A protein surface that mixes aromatic and aliphatic side chains with polar ones poses a double problem: a partner has to cover the greasy parts while replacing the hydrogen bonds that the polar parts made with water. Here the surface was a largely helical face of a GIY-YIG nuclease family protein from Fulvivirga sedimenti, and the binder was a nanobody. Every structure and outcome below came from model predictions, not from experiments.

Target sequence: MTGFFHVYILKCYDGIYYVGRTNDLYRRIKKHNNGEVEYTQSRRPVRMIYYCSFENQFLAIQFEKYLKSGSGRAFMKRHLI

Starting nanobody: QVQLQESGGGLVQAGGSLRLSCAASRSISSFNFMNWYRQPPGMQRELVATIMDGGGTTYADSVKGRFTISRDRARNTVYLQMNSLKPEDTGVYYCNAVRFSLSRGRVNEYWGQGTQVTVSS

The predicted pose of the binder on its target:
């Protein structure tokens, strides 16, 4: 989506969650399932189970960093997954 | 509703220090993270510092080592300690709080009114 920055959560086949950021959700999920992203290549198929979109790229970057932090992972497990 | 009130701005000479405060009308533990932004004269608002609910902090490169964001949960207040101030730090400083809604794709942002910081040569 033009002008938006997305933060997303994938659930991998092995049950591991992956947090990412992109400006094109459809292209990014396709890359993951085509094996073009090293971290998720061996964990395919992946499903996008959550995303949120920001017009402000700083908020998107902050939210991604948050979800990768200890308190953010706890928040993610409690509320988003 | 959430209200944020900044204070502590003013005029200071280069090399000096100021401490900004942002008092929240609700517990700051209810926010996922809080930010300080600044808007220099004639420029766009820019992110200065972030504190996450777990205590992690991040800073813009231009203020690293000089500014410190902190909080006092008992007083529902977030602070920005600004040291070694430069004329380039002049601008209106805004407090911002973010709470993620359970509704998909939605976030709640709250903004203060801003406090002026002027650093003279």
């Amino acid at each position: 989506m033009t002008g938006f920055f997305h933060v997303y959560i994938l659930k991998c086949y092995d049950g591991i969650y992956y947090v990412g950021r992109t400006n094109d959700l459809y292209r990014r999920i396709k890359k993951h399932n085509n094996g073009e992203v090293e971290y998720t290549q061996s964990r395919r198929p992946v499903r996008m189970i959550y995303y949120c979109s920001f017009e402000n790229q700083f908020l998107a970057i902050q939210f991604e960093k948050y979800l990768k932090s200890g308190s953010g992972r706890a928040f993610m497990k409690r509320h988003l997954i | 509703q959430v209200q944020l009130q900044e204070s502590g701005g003013g005029l200071v000479q280069a090399g000096g220090s100021l401490r900004l405060s942002c008092a929240a009308s609700r517990s700051i533990s209810s926010f996922n993270f809080m930010n300080w932004y600044r808007q220099p004269p004639g420029m766009q608002r820019e992110l200065v510092a972030t504190i996450m609910d777990g205590g992690g902090t991040t800073y813009a490169d231009s203020v690293k080592g000089r500014f410190t964001i902190s909080r006092d949960r008992a007083r529902n207040t977030v602070y920005l300690q600004m040291n070694s101030l430069k004329p380039e730090d002049t601008g209106v400083y805004y407090c911002n709080a973010v709470r993620f809604s359970l509704s998909r794709g939605r976030v709640n942002e709250y903004w203060g009114q801003g406090t002026q910081v002027t650093v003279s040569s």

Residues were numbered sequentially along each chain, without an antibody numbering scheme. The starting nanobody could not be placed reliably on the target. Each candidate was built from, and compared with, the best design so far, called the parent.

The first candidate carried T50S in CDR2, and its predicted affinity increased. A defined complex emerged, with S50 hydrogen-bonded to target Q62. Serine keeps threonine's hydroxyl without the methyl group, which may have obstructed that approach. This became the parent.

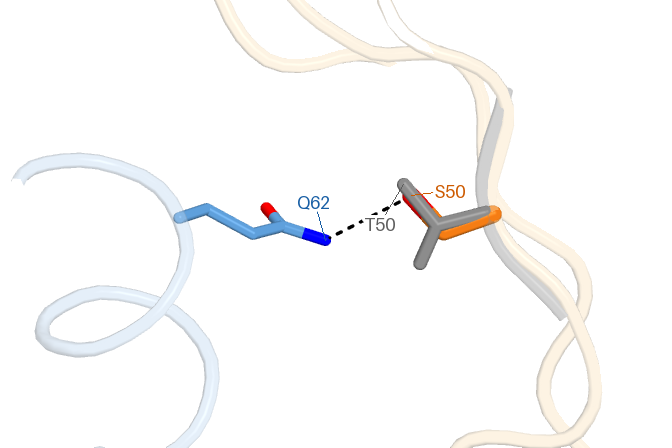
T50S near target Q62, with the old binder laid onto the new pose; close-ups show old side chains in gray, new ones in orange and target residues in blue. Each close-up shows one of several predicted models, with close polar atoms joined by dashes; the description keeps to bonds found in a majority of the models.

With R104M and E109I in CDR3, predicted recognition of the target was poorer than the parent's. Position 104 made no lasting contact as either residue, and I109 lay against target L59 just as the glutamate had. Two charges were removed without winning a new contact, although the contacts did not explain the decline.

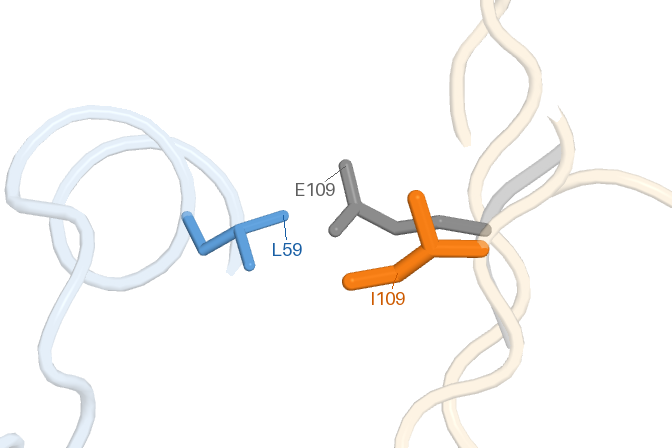
E109I beside target L59.

The candidate combining F33L in CDR1 with G105S in CDR3 was modelled as a far weaker binder. It had no dependable placement. F33 had rested against target Q62 and K65, while G105 had no steady partner. Either losing the broad ring or restricting a flexible glycine could have been responsible.

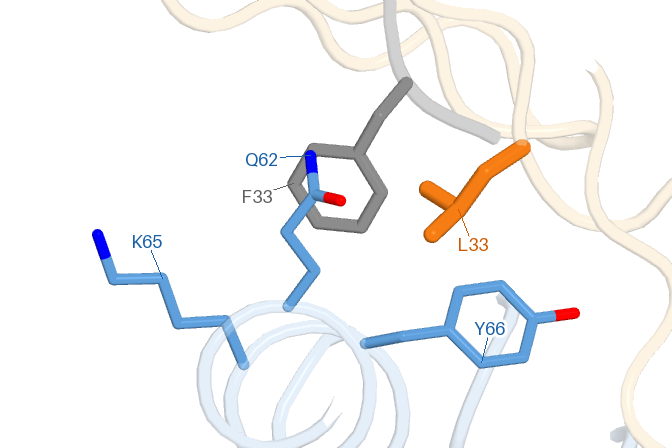
F33L with target Q62, K65 and Y66.

Swapping in N32H in CDR1 left predicted binding about the same. Histidine leaned on target Y66 as asparagine had, while binder V107 lost touch with target F54. The parent was retained.

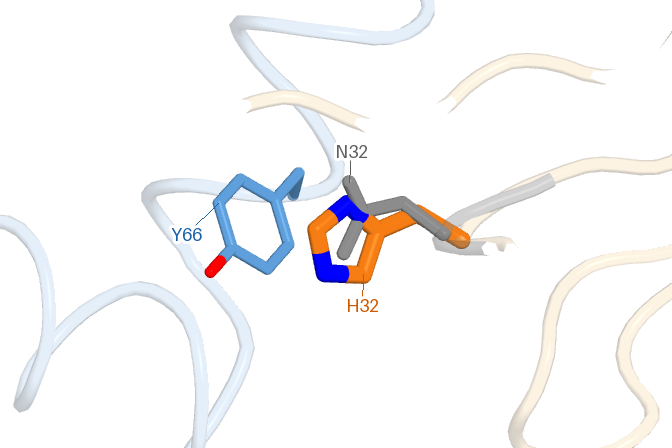
N32H beside target Y66.

What T58V in CDR2 and L102M in CDR3 produced was weaker predicted binding. Position 58 only grazed target K65 either way. L102 had sat against target F75 and H79, whereas methionine exchanged F75 for L80. Binder F33 gained target Y66, but framework Y37 lost target F58. The unbranched chain may have fitted less well, though neither replacement was tested alone.

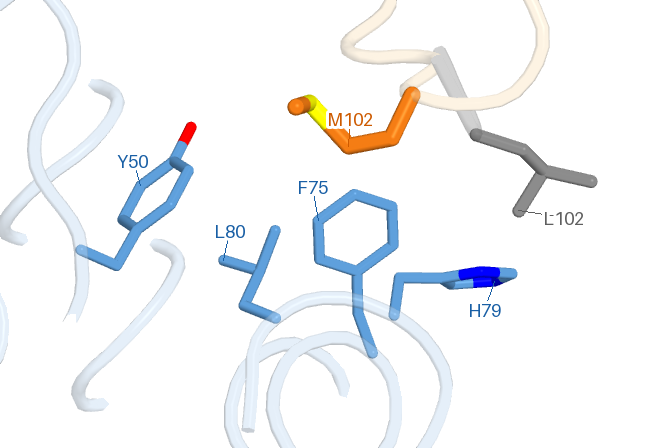
L102M among target Y50, F75, H79 and L80.

For M52N in CDR2 with L102P, the affinity prediction pointed down. M52 had brushed target K65 and S69, and asparagine met Y66 instead. Proline kept target H79 but lost F75, and binder Y37 again left target F58. Both candidates lacking L102 had thus surrendered F75, suggesting that leucine's shape suited that ring.

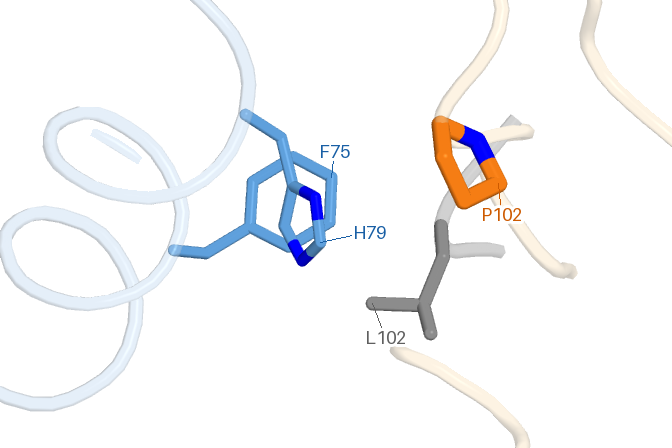
L102P with target F75 and H79.

The next candidate paired N32H with R106M in CDR3, and its predicted affinity rose. H32 stayed against target Y66. R106 had found no steady partner, but methionine settled against target F63 and F75, as suits a flexible, uncharged chain among aromatic rings. Since N32H alone had been neutral, the gain probably came from M106. Both replacements entered the parent.

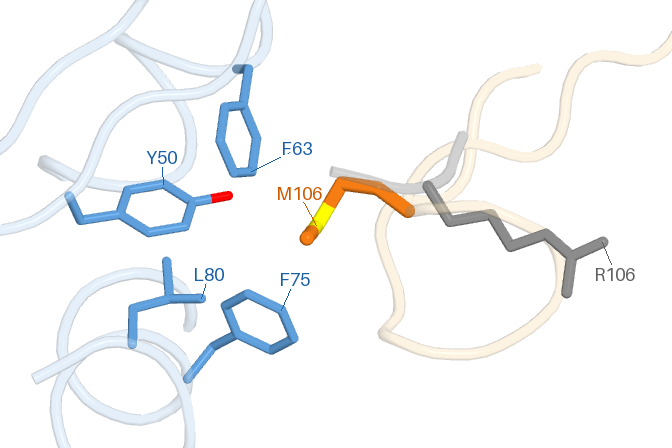
R106M among target Y50, F63, F75 and L80.

With H32F, T58D and M106I, modelled recognition was far poorer. No trustworthy complex remained to show the old contacts of H32 with target Y66, T58 with K65, or M106 with F63 and F75. A larger ring, a new negative charge and a shorter, branched chain arrived together, so the cause could not be assigned.

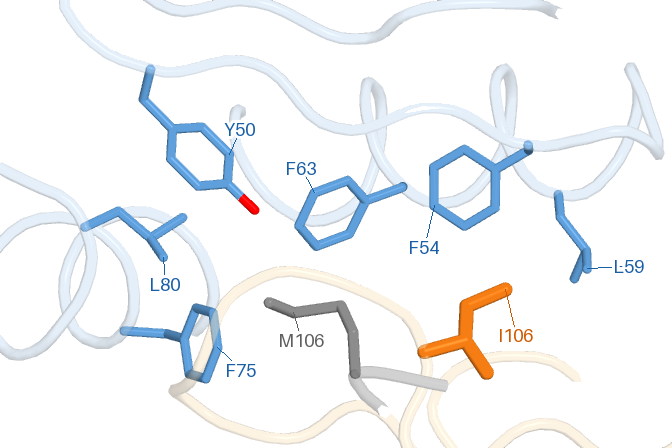
M106I, with the variant laid onto the earlier design's pose, near target F63, F75 and L80.

As a variant of the parent, F100Y in CDR3 was predicted to bind far more weakly. F100 had nestled among target F54, Q62, F63 and Y66. Tyrosine lost Y66 but hydrogen-bonded to the target backbone at L59 and F63. Elsewhere, binder H32 gained a hydrogen bond to target Y66, and F33 and M52 gained packing, while Y37 lost its hydrogen bond to target N56 and M106 left target F75. Accommodating the hydroxyl apparently disturbed the wider fit: new hydrogen bonds need not repay the cost of burying a polar group.

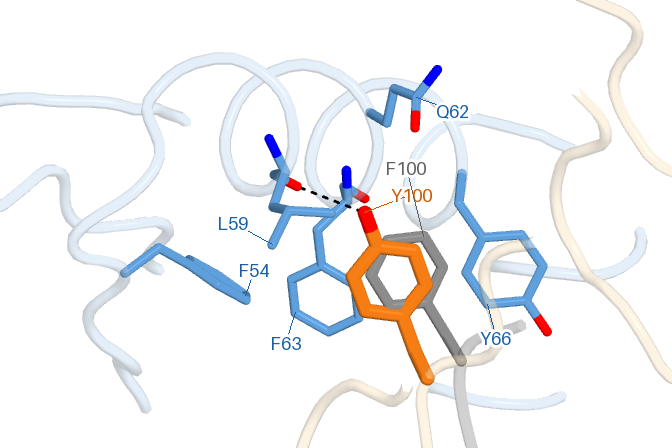
F100Y among target F54, L59, Q62, F63 and Y66.

Introducing D53T in CDR2, with S103R and M106R in CDR3, left a weaker binder in the model. Positions 53 and 103 had no stable contacts before or after. Restoring arginine at 106 removed the packing against target F63 and F75, the likeliest explanation given the earlier gain with methionine.

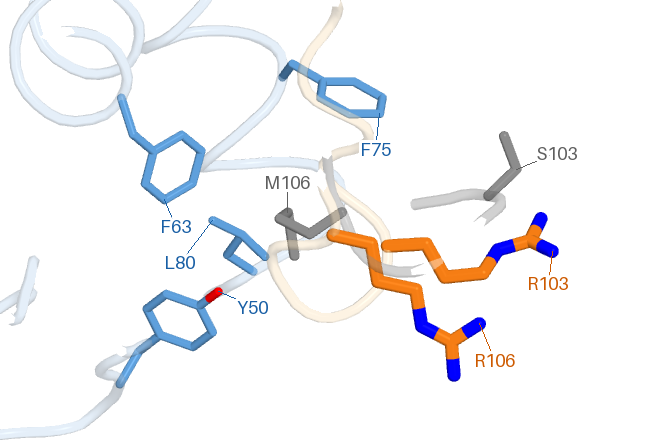
M106R and S103R, with target Y50, F63, F75 and L80.

What H32N, F100L and E109M produced was much weaker predicted binding. The nanobody could no longer be positioned with confidence. Asparagine at 32 had been tolerated earlier, and E109 had touched only target L59. Suspicion therefore fell on leucine being too small to replace F100 among the target's rings, but this was not isolated.

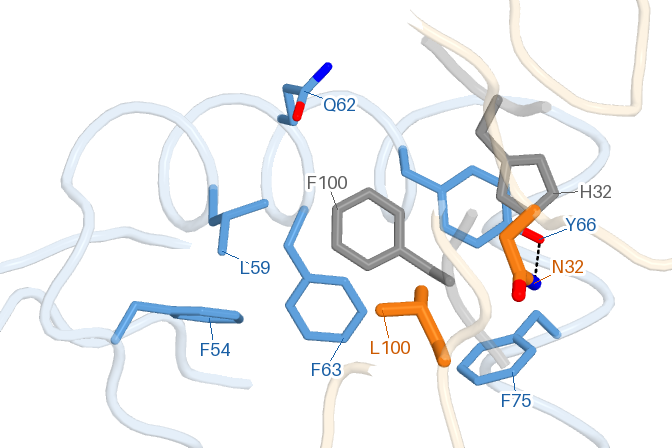
F100L and H32N, with target F54, Q62, F63, Y66 and F75.

For S103R with V107I, both in CDR3, predicted affinity went down. R103 found no steady partner, and isoleucine touched only target F54, as valine had. Binder M106 meanwhile lost target F75. The extra methylene seemed to add bulk without reaching anything new.

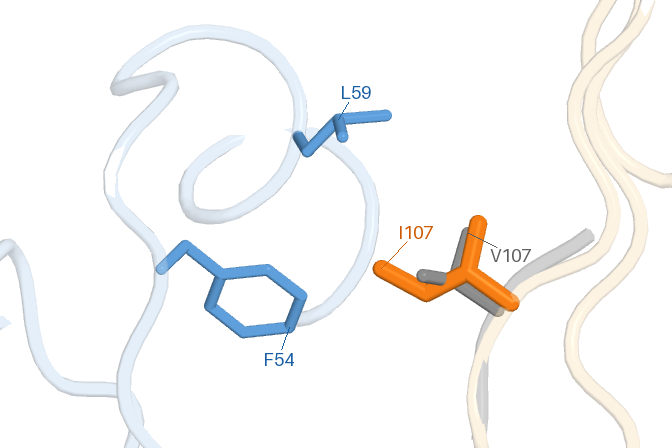
V107I near target F54 and L59.

The candidate with S103R, G105P and V107I had increased predicted affinity. I107 now reached target L59 and F63 as well as F54, and R103 grazed target H79. The backbones of binder S101 and L102 hydrogen-bonded to target H79 and R78, respectively. Binder F100 traded target Q62 for F75, while L102 lost its packing with H79 and M106 with F63.

Only G105P distinguished this candidate from the previous one, yet proline made no steady contact. Its ring restricts the backbone, and it probably favored a loop shape that let its neighbors engage. All three replacements passed into the parent.

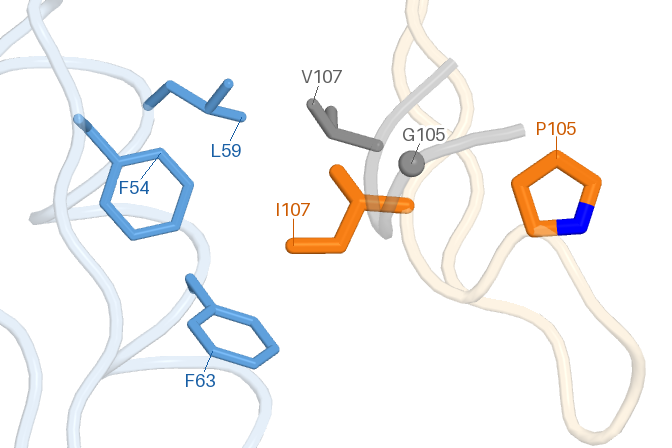
V107I and G105P, with target F54, L59 and F63.

With N35I in CDR1, predicted recognition was far below the parent's. N35 had hydrogen-bonded to target Q62, and the variant had no credible placement. Isoleucine is similar in size but cannot bond through its side chain, so it plausibly left the glutamine unsatisfied.

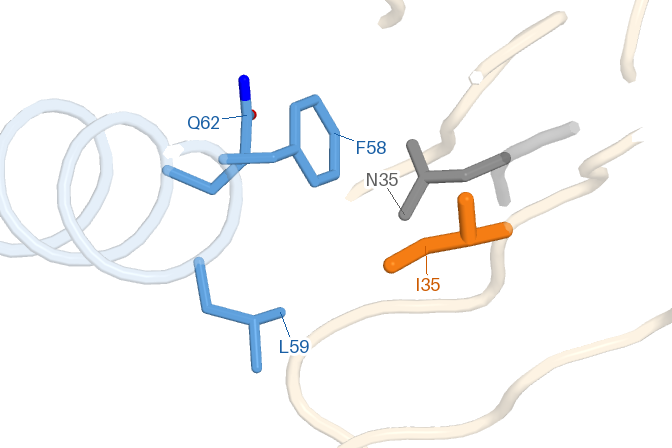
N35I near target F58, L59 and Q62.

The reversion I107V was modelled as a much weaker binder. Valine kept target F54 and L59 but fell short of F63. Both backbone hydrogen bonds to target H79 and R78 disappeared, and binder F100 slid from target F75 back toward F54 and Q62. Isoleucine and P105 therefore seemed to cooperate, since the gain required both.

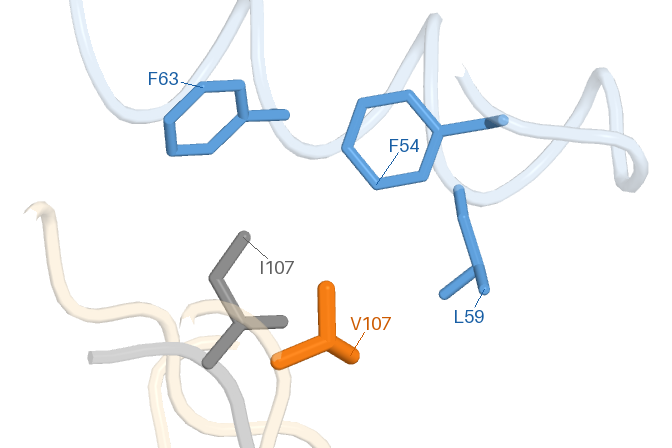
I107V with target F54, L59 and F63.

Swapping in N35F, M52R and S101P left predicted binding far weaker. No reliable complex formed, and each replacement offered a possible reason. Phenylalanine could not reproduce the hydrogen bond from N35 to target Q62. Arginine brought positive charge where M52 had lain against target K65. Proline, lacking an amide hydrogen, could have upset the backbone bond from S101 to target H79.

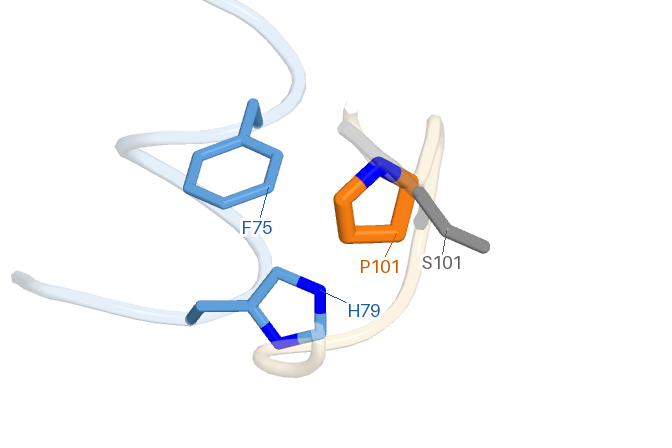
S101P, with the variant laid onto the earlier design's pose, near target F75 and H79.

The best design overall carried N32H, T50S, S103R, G105P, R106M and V107I. It was predicted to bind far better than the start, with a confidently modelled interface.

Final nanobody: QVQLQESGGGLVQAGGSLRLSCAASRSISSFHFMNWYRQPPGMQRELVASIMDGGGTTYADSVKGRFTISRDRARNTVYLQMNSLKPEDTGVYYCNAVRFSLRRPMINEYWGQGTQVTVSS

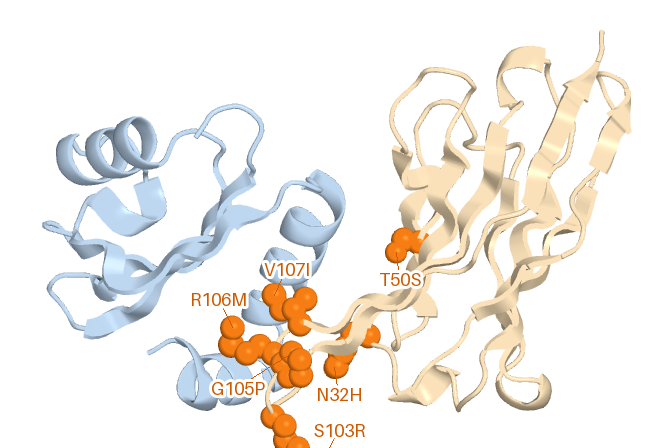
The final complex, with the target pale blue, the binder pale orange and side chains differing from the start shown as orange spheres.

For this target, the predictions favored hydrophobic CDR3 side chains of particular shapes: F100 against target F63, Y66 and F75; L102 against A74, F75 and R78; M106 against F75, H79 and L80; and I107 against F54, L59 and F63. They favored P105 together with I107, in a loop whose backbone at 101 and 102 bonded to target R78 and H79. Target Q62 was best served by small polar partners, binder N35 and S50. Around these, binder H32 met target Y66, F33 and M52 met K65, V98 met L59, and framework Y37 and L47 covered F58, with Y37 also bonding to N56.

The predictions argued against a hydroxyl on the ring at binder position 100, arginine at 106, nonpolar residues at 35, and shortening I107 once P105 was present. Overall, they favored close nonpolar packing on the target's aromatic patch, polar partners for its Q62, and a loop shaped to present its side chains and backbone together.